# Nanobody mutants against a Lactobacillaceae bacteriocin immunity protein

Target sequence: MTKMEPSETLMQAIHTASQDEKVRSNSELMAILVKSAKQLKSTNNYHQVAADLNKSLQFWGMGHTDGPAAIDTLYQATINDTHGRAYQKLPTGLN

Starting nanobody (both chains are numbered sequentially): EVQLVESGGGVVQPGGSLRLSCVASRISYNLDNIAWYRQTPGNQRDWLATIIIEELISYADSVKGRFTVSRDNAKNTVYLQMNSLRPEDTALYYCRDGLSGYWGQGTLVTVSS

Predicted structure:
């Protein structure tokens, strides 16, 4: 049996989100995803990448209360990749 | 100022192959998020494939197994390899930069006997 490493799991979550039609057509979201993917590949510091991606998605979500569900799924993945599970669900109004 | 340029289109027989190229008018332009689309007259542009940073590659179901997207970092070029071409693949093919929203001008592919 093969387990995916945490950085591979985060990269897969980014890839899955990028396949969503509404995400794919949104240049702002795609820029967030490209940046996170580059960071994950170059630094391998997946905790910091997950934290930065989480913050970027929170900020984007504050301006887009009806954003794609695929972004909520990715957001949850960023919480799972931060040690200690200190982060909470998105605030009310963001989903 | 920056333009995406597709090339490699032409006329091929069914079952044939073509490789399309997508380059920017400036060599240093960021091609980290390129998608291929195609369009037939009277229809919307159909998404075919996306490549992000050479790592994250996805395809529409209609082309999986026949089309392959790739990137040559040294040439800063994105390719669409199209194999086992069918008459229904006849279309104008575009690359699109997902970060800027820019489209190329298109390259025509005609598949006919």
């Amino acid at each position: 049996m093969t387990k995916m490493e945490p950085s591979e799991t985060l990269m897969q979550a980014i890839h899955t989100a990028s396949q969503d039609e509404k995400v794919r057509s949104n240049s702002e979201l795609m820029a967030i995803l490209v940046k996170s993917a580059k960071q994950l590949k170059s630094t391998n510091n997946y905790h910091q990448v997950a934290a930065d991606l989480n913050k970027s998605l929170q900020f984007w979500g504050m301006g887009h209360t009806d954003g794609p569900a695929a972004i909520d799924t990715l957001y949850q993945a960023t919480i799972n990749d931060t040690h200690g599970r200190a982060y909470q669900k998105l605030p009310t109004g963001l989903n | 100022e920056v333009q995406l340029v597709e090339s490699g289109g032409g006329v091929v027989q069914p079952g044939g192959s073509l490789r399309l190229s997508c380059v920017a008018s400036r060599i240093s332009y960021n091609l980290d998020n390129i998608a291929w689309y195609r369009q037939t007259p009277g229809n919307q542009r159909d998404w075919l494939a996306t490549i992000i940073i050479e790592e994250l590659i996805s395809y529409a179901d209609s082309v999986k197994g026949r089309f392959t997207v790739s990137r040559d970092n040294a040439k800063n070029t994105v390719y669409l390899q199209m194999n086992s071409l069918r008459p229904e693949d006849t279309a104008l093919y575009y690359c699109r930069d997902g970060l800027s929203g820019y489209w190329g001008q298109g390259t025509l592919v005609t598949v006919s006997s």

All structures and effects described here are predicted by a model, and no binding was measured.

## I53L+G98S

The binder's Ile53, in CDR2, rests against target Ala37 and Lys38, while the backbone of its Gly98, in CDR3, hydrogen-bonds to target Ser27. The mutant ranks far lower than the starting design and has no reliable pose. Leucine branches differently from isoleucine and may fit poorly, but either replacement could be responsible.

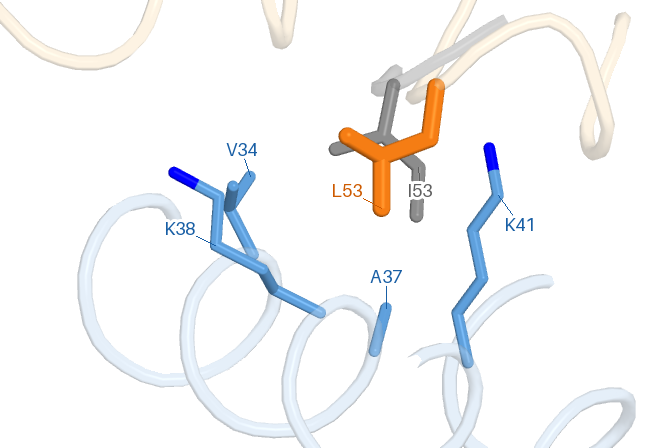
I53L near target Ala37 and Lys38, with the old side chain gray, the new one orange and target residues blue. Each close-up shows one of several predicted models, with close polar atoms joined by dashes; the text counts only contacts that most of the models share.

## I53L+S100R

The same Ile53 replacement now accompanies one at CDR3 Ser100, which grazes target Ser27. Predicted affinity falls sharply, and the binder's placement is again uncertain. Suspicion falls on I53L, the shared change.

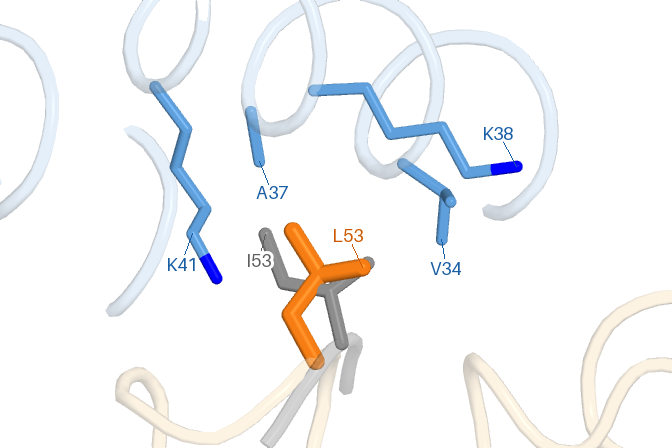
I53L beside target Val34, Ala37, Lys38 and Lys41.

## N30Y+L99I

Asn30 in CDR1 brushes target Lys38, and Leu99 in CDR3 lies against target Met30 and Ala31. The pair is computed to be unfavorable. The new tyrosine finds no stable partner, while Ile99 keeps leucine's contacts, adds target Val34 and forms a backbone hydrogen bond to target Ser27. These additions leave the loss unexplained.

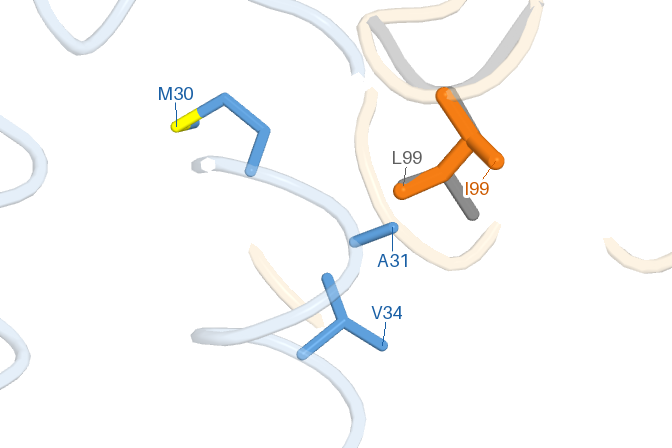
L99I with target Met30, Ala31 and Val34.

## L56H+R96T

CDR2 Leu56 nestles against target Met11 and His15, whereas CDR3 Arg96 only skims target Arg24 and Ser25. The result is a large predicted loss, with no dependable pose. Polar histidine may suit the methionine surface poorly, though removing the arginine could also matter.

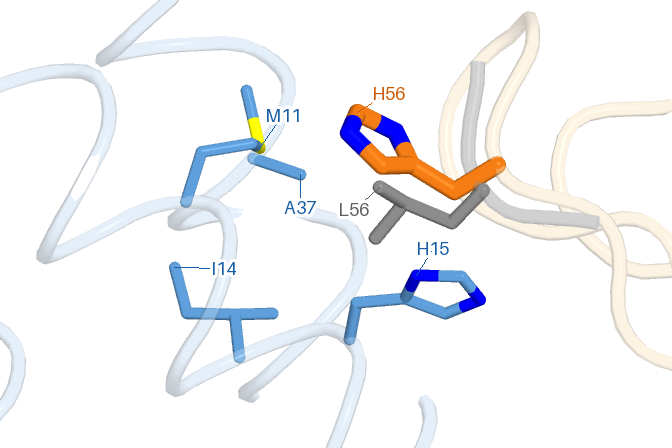
L56H, overlaid on the starting pose, near target Met11 and His15.

## D32N+T50G

Asp32 in CDR1 lies against target Lys38 and forms a salt bridge with it; Thr50 in CDR2 has marginal contact with target Arg24. This mutant ranks much lower and cannot be placed with confidence. Asparagine lacks the charge for the bridge, and glycine may loosen the strand supporting CDR2.

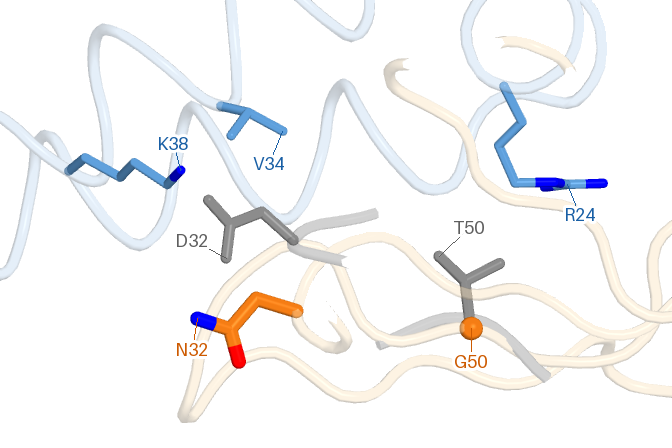
D32N+T50G with target Arg24, Val34 and Lys38.

## I53G+G98M

These replacements alter the binder's Ile53, next to target Ala37 and Lys38, and its Gly98, hydrogen-bonded to target Ser27. They are computed to be strongly unfavorable, and no convincing complex emerges. Glycine removes a hydrophobic side chain, while methionine may crowd a position that had none.

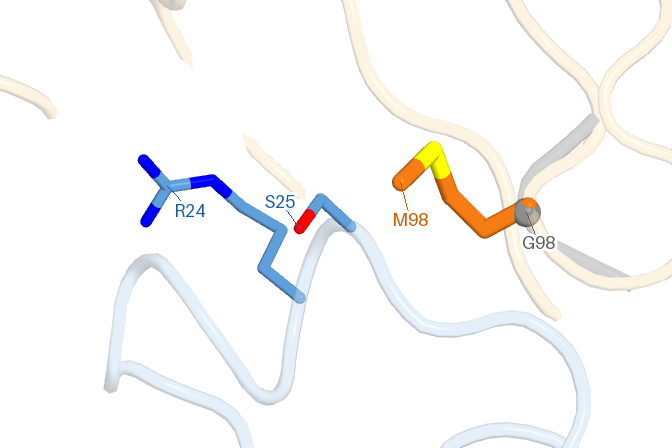
G98M, overlaid on the starting pose, near target Arg24 and Ser25.

## L99T+G101D

In CDR3, Leu99 covers target Met30 and Ala31, and Gly101 is just within reach of target Ser27. Predicted affinity rises, and this mutant becomes the working design. Thr99 retains the Ala31 contact, and Asp101 hydrogen-bonds to Ser27 as the binder's Gly98 releases it. A carboxylate is a good partner for a serine hydroxyl, which may help, but neither replacement is tested alone.

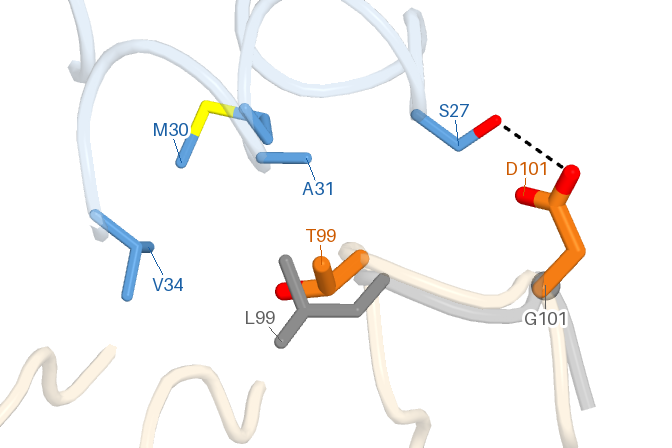
L99T+G101D with target Ser27, Met30, Ala31 and Val34.

## D32S+I53R

The binder's Asp32 pairs with target Lys38, and its Ile53 now contacts target Ala37, Lys38 and Lys41. The mutant ranks far below the working design, with its pose unresolved. Removing an acid and adding a base near these lysines probably turns attraction into repulsion.

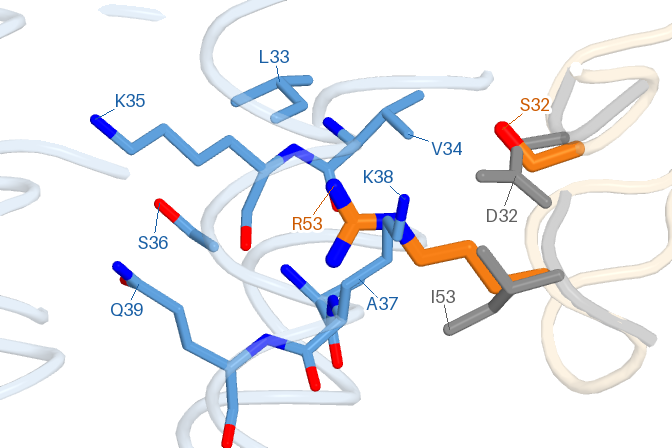
D32S+I53R, overlaid on the working design's pose, near target Val34, Ala37 and Lys38.

## I57V+S58D

In CDR2, the backbone of Ile57 hydrogen-bonds to target His15, and Ser58 sits against target Gln19. A large predicted loss follows. Asp58 hydrogen-bonds to target His15 and Ser18, but Val57 scarcely reaches His15. Binder Asn33 and Thr99 also lose their packing on target Val34 and Ala31, respectively, suggesting that the new bonds come with a shifted fit.

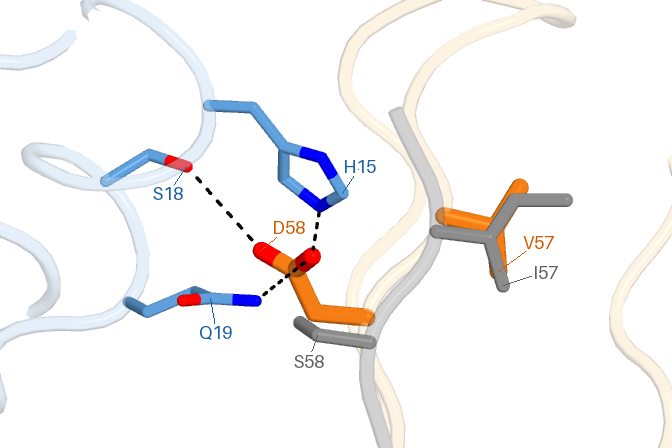
I57V+S58D with target His15, Ser18 and Gln19.

## I57H+S58H

The same binder positions, facing target His15 and Gln19, both receive histidine. The combination is computed to be unfavorable. His57 keeps the backbone bond, and His58 packs and hydrogen-bonds along target His15, Ser18 and Gln19. Binder Asn33 moves from target Val34 to Met30, and binder Asp32 picks up Val34. The contacts offer no clear reason for the loss.

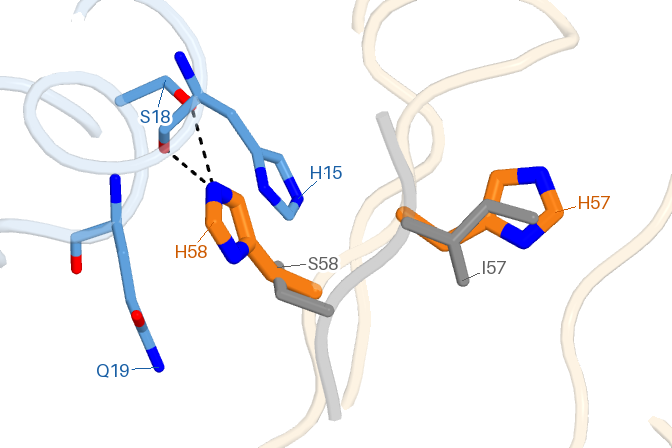
I57H+S58H beside target His15, Ser18 and Gln19.

## N33A+S100R

CDR1 Asn33 leans on target Val34, while CDR3 Ser100 grazes target Ser27. This mutant ranks higher and takes over as the working design. Both new residues touch the target only lightly. Elsewhere, binder Asp32 settles against Val34 and binder Arg96 hydrogen-bonds to the backbone of target Ser25, although the binder's Asp101 loses its Ser27 bond. The benefit may be indirect, with the smaller alanine letting its neighbors approach.

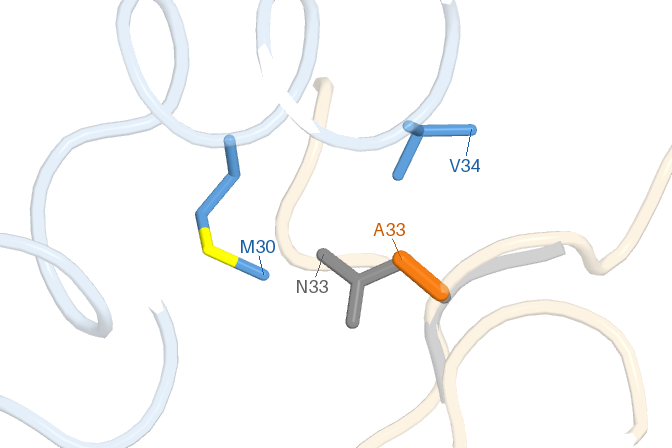
N33A near target Met30 and Val34.

## T50G+L56I

The binder's Thr50 skims target Arg24, and its Leu56 contacts target Met11 and His15. Predicted affinity falls steeply. Ile56 keeps both partners, Gly50 has no consistent contact, and binder Ser58 trades packing on target Gln19 for a hydrogen bond to His15. Both T50G mutants fare badly, hinting that threonine helps shape CDR2.

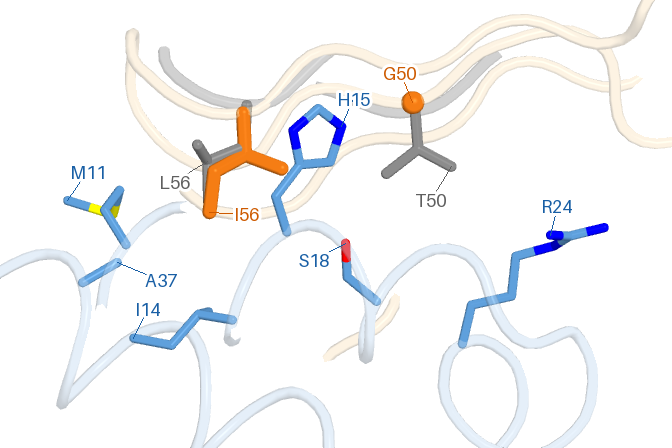
T50G+L56I with target Met11, His15 and Arg24.

## I53Y+E54K

In CDR2, Ile53 lies along target Ala37, Lys38 and Lys41, and Glu54 forms a salt bridge with Lys41. The pair is computed to be highly unfavorable, yielding no trustworthy pose. The charge reversal likely repels Lys41, and tyrosine may be the wrong shape for isoleucine's place.

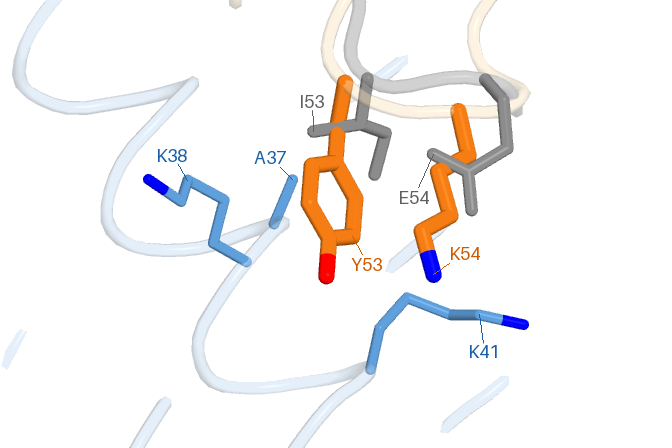
I53Y+E54K beside target Ala37, Lys38 and Lys41.

## I53F+S58L

Here the binder's Ile53, on target Ala37, Lys38 and Lys41, changes together with its Ser58, on target Gln19. The mutant ranks far lower and lacks a settled pose. Smaller, larger and equally sized replacements at position 53 have all shared this result, suggesting a need for isoleucine's shape, though each had a companion change.

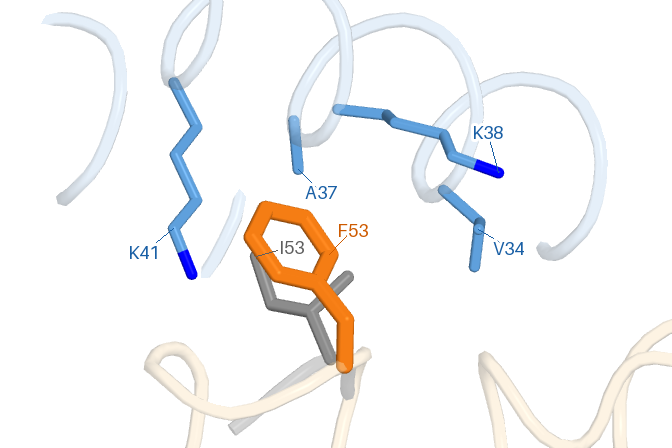
I53F near target Val34, Ala37, Lys38 and Lys41.

## T50Y+L56Y

Tyrosines replace binder Thr50, at the edge of target Arg24, and binder Leu56, on target Met11 and His15. The predicted loss is large. Tyr56 keeps leucine's partners, and Tyr50 spreads across target His15, Ser18, Gln19 and Arg24, hydrogen-bonding to Ser18. However, binder Ile57 loses its backbone bond, and binder Ile53 and Ser58 lose target Lys38 and Gln19, respectively. The rings may push CDR2 out of position.

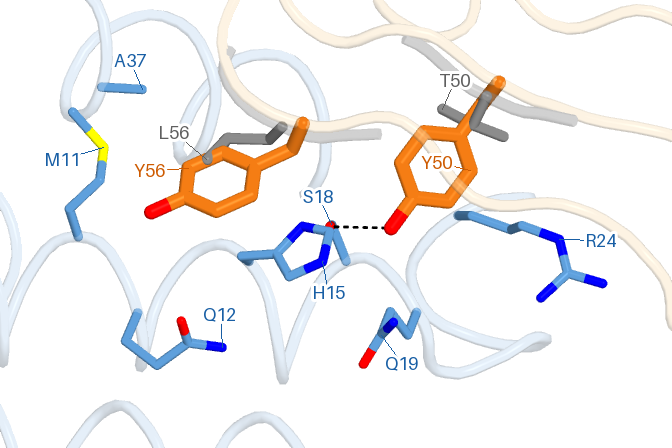
T50Y+L56Y with target Met11, His15, Ser18, Gln19 and Arg24.

## G98E+T99L

In CDR3, Gly98 brushes target Asn26, Ser27 and Met30, while Thr99 now rests on target Met30, Ala31 and Val34. Predicted affinity falls. Leu99 covers the same residues, Glu98 makes only glancing contacts, and binder Ser58 gains a bond to target His15. Binder Arg96 loses its bond to the target's Ser25 backbone, perhaps because the larger side chains displace the loop.

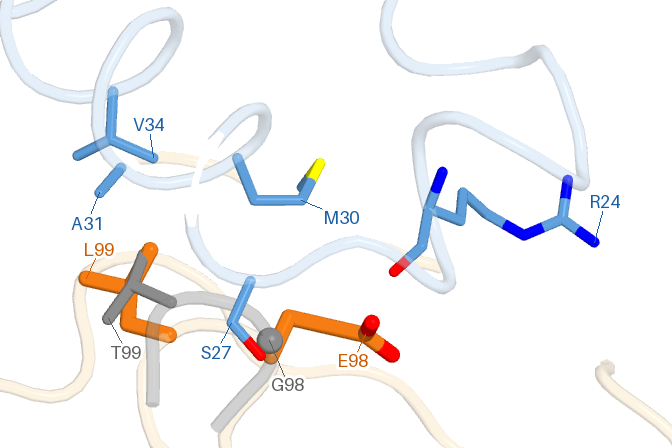
G98E+T99L with target Arg24, Ser27, Met30, Ala31 and Val34.

## L56R+S58N

The binder's Leu56 meets target Met11 and His15, and its Ser58 meets target Gln19. This mutant ranks much lower. Arg56 forms a salt bridge with target Glu8 but leaves Met11, while Asn58 hydrogen-bonds to target Ser18 and Gln19. Binder Ile57 loses its backbone bond, and binder Glu55 stops packing on target Lys41. The new polar contacts apparently cannot repay the disturbed fit.

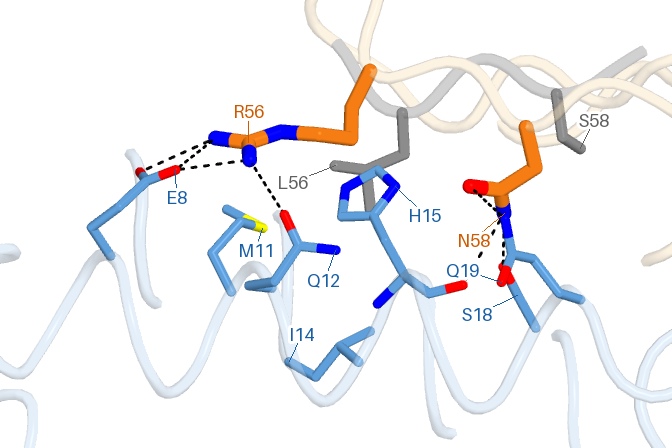
L56R+S58N with target Glu8, Met11, His15, Ser18 and Gln19.

## N30D+G98S

The binder's Asn30 is at the fringe of target Lys38, and its Gly98 skims target Asn26, Ser27 and Met30. The pair brings a predicted gain and is carried into the working design. Asp30 forms a salt bridge with Lys38 and Ser98 packs against Met30, although binder Asp32 and Thr99 give up packing on target Val34 and Met30, respectively. Either replacement could contribute. Since G98S and S100R both appear in improved mutants, I53L looks the likelier cause of their earlier losses.

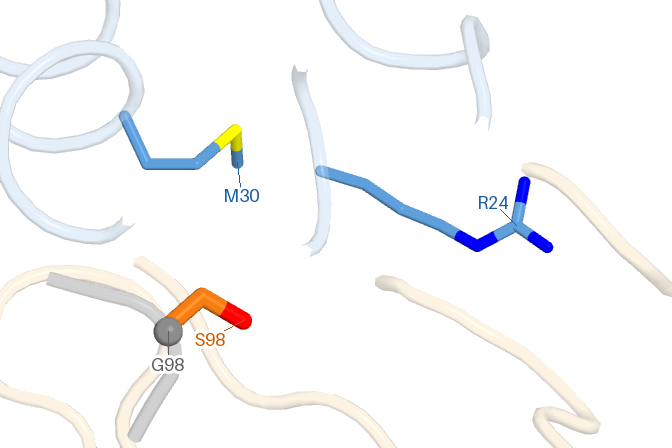
G98S near target Arg24 and Met30.

## D32Q+S98F

The binder's Asp32 forms a salt bridge with target Lys38, and its Ser98 lies against target Met30. Predicted affinity falls sharply. Neutral Gln32 forfeits the bridge, while Phe98 contacts target Arg24 and Met30. Binder Ile52 loses Met30, binder Glu55 loses its bridge to target Lys41, and binder Arg96 loses a bond to the Arg24 backbone. Lost charge and added bulk may together unseat the nanobody.

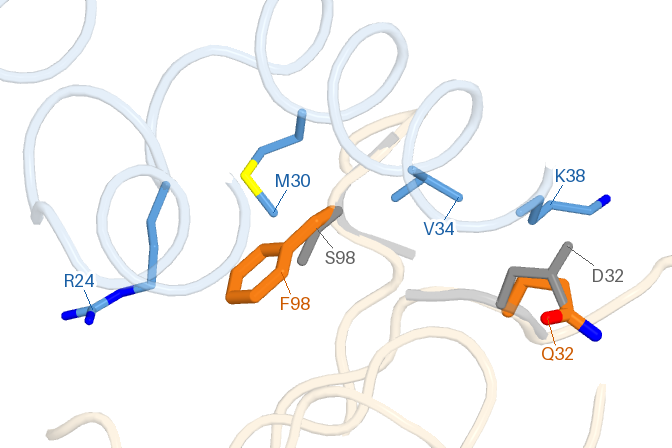
D32Q+S98F with target Arg24, Met30, Val34 and Lys38.

## The resulting design and the target's preferences

The best design carries N30D+N33A+G98S+L99T+S100R+G101D. It ranks far higher than the start, and its interface is predicted with confidence.

Final sequence: EVQLVESGGGVVQPGGSLRLSCVASRISYDLDAIAWYRQTPGNQRDWLATIIIEELISYADSVKGRFTVSRDNAKNTVYLQMNSLRPEDTALYYCRDSTRDYWGQGTLVTVSS

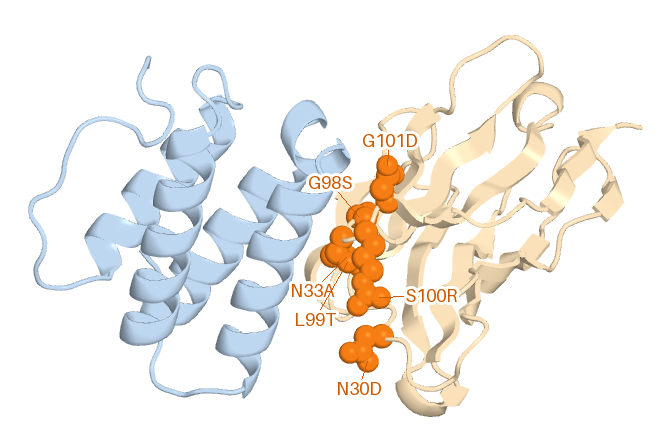
The whole final complex, with the target pale blue, the binder pale orange and side chains that differ from the start as orange spheres.

The predictions favor acids facing the target's lysines: binder Asp30 and Asp32 at Lys38, and binder Glu54 and Glu55 at Lys41. They also favor keeping the aliphatic side chains of CDR2, with Ile52 on target Met30, Ile53 on target Ala37 and Lys41, and Leu56 on target Met11 and His15. The binder's Ile57 backbone bonds to His15, and its small Ser58 fits against target Gln19.

Framework Trp47 rests on target Arg24, and binder Arg96 bonds to the backbone of target Arg24 and Ser25. Along target Met30, Ala31 and Val34, compact side chains such as the binder's Ser98 and Thr99 fare best.

Because replacements came in pairs, individual preferences remain inferences. The predictions discourage removing acids or adding bases near the lysines, replacing binder Thr50, Ile53 or Leu56, and adding bulk at binder positions 58 and 98. New contacts are a poor guide when they cost established ones.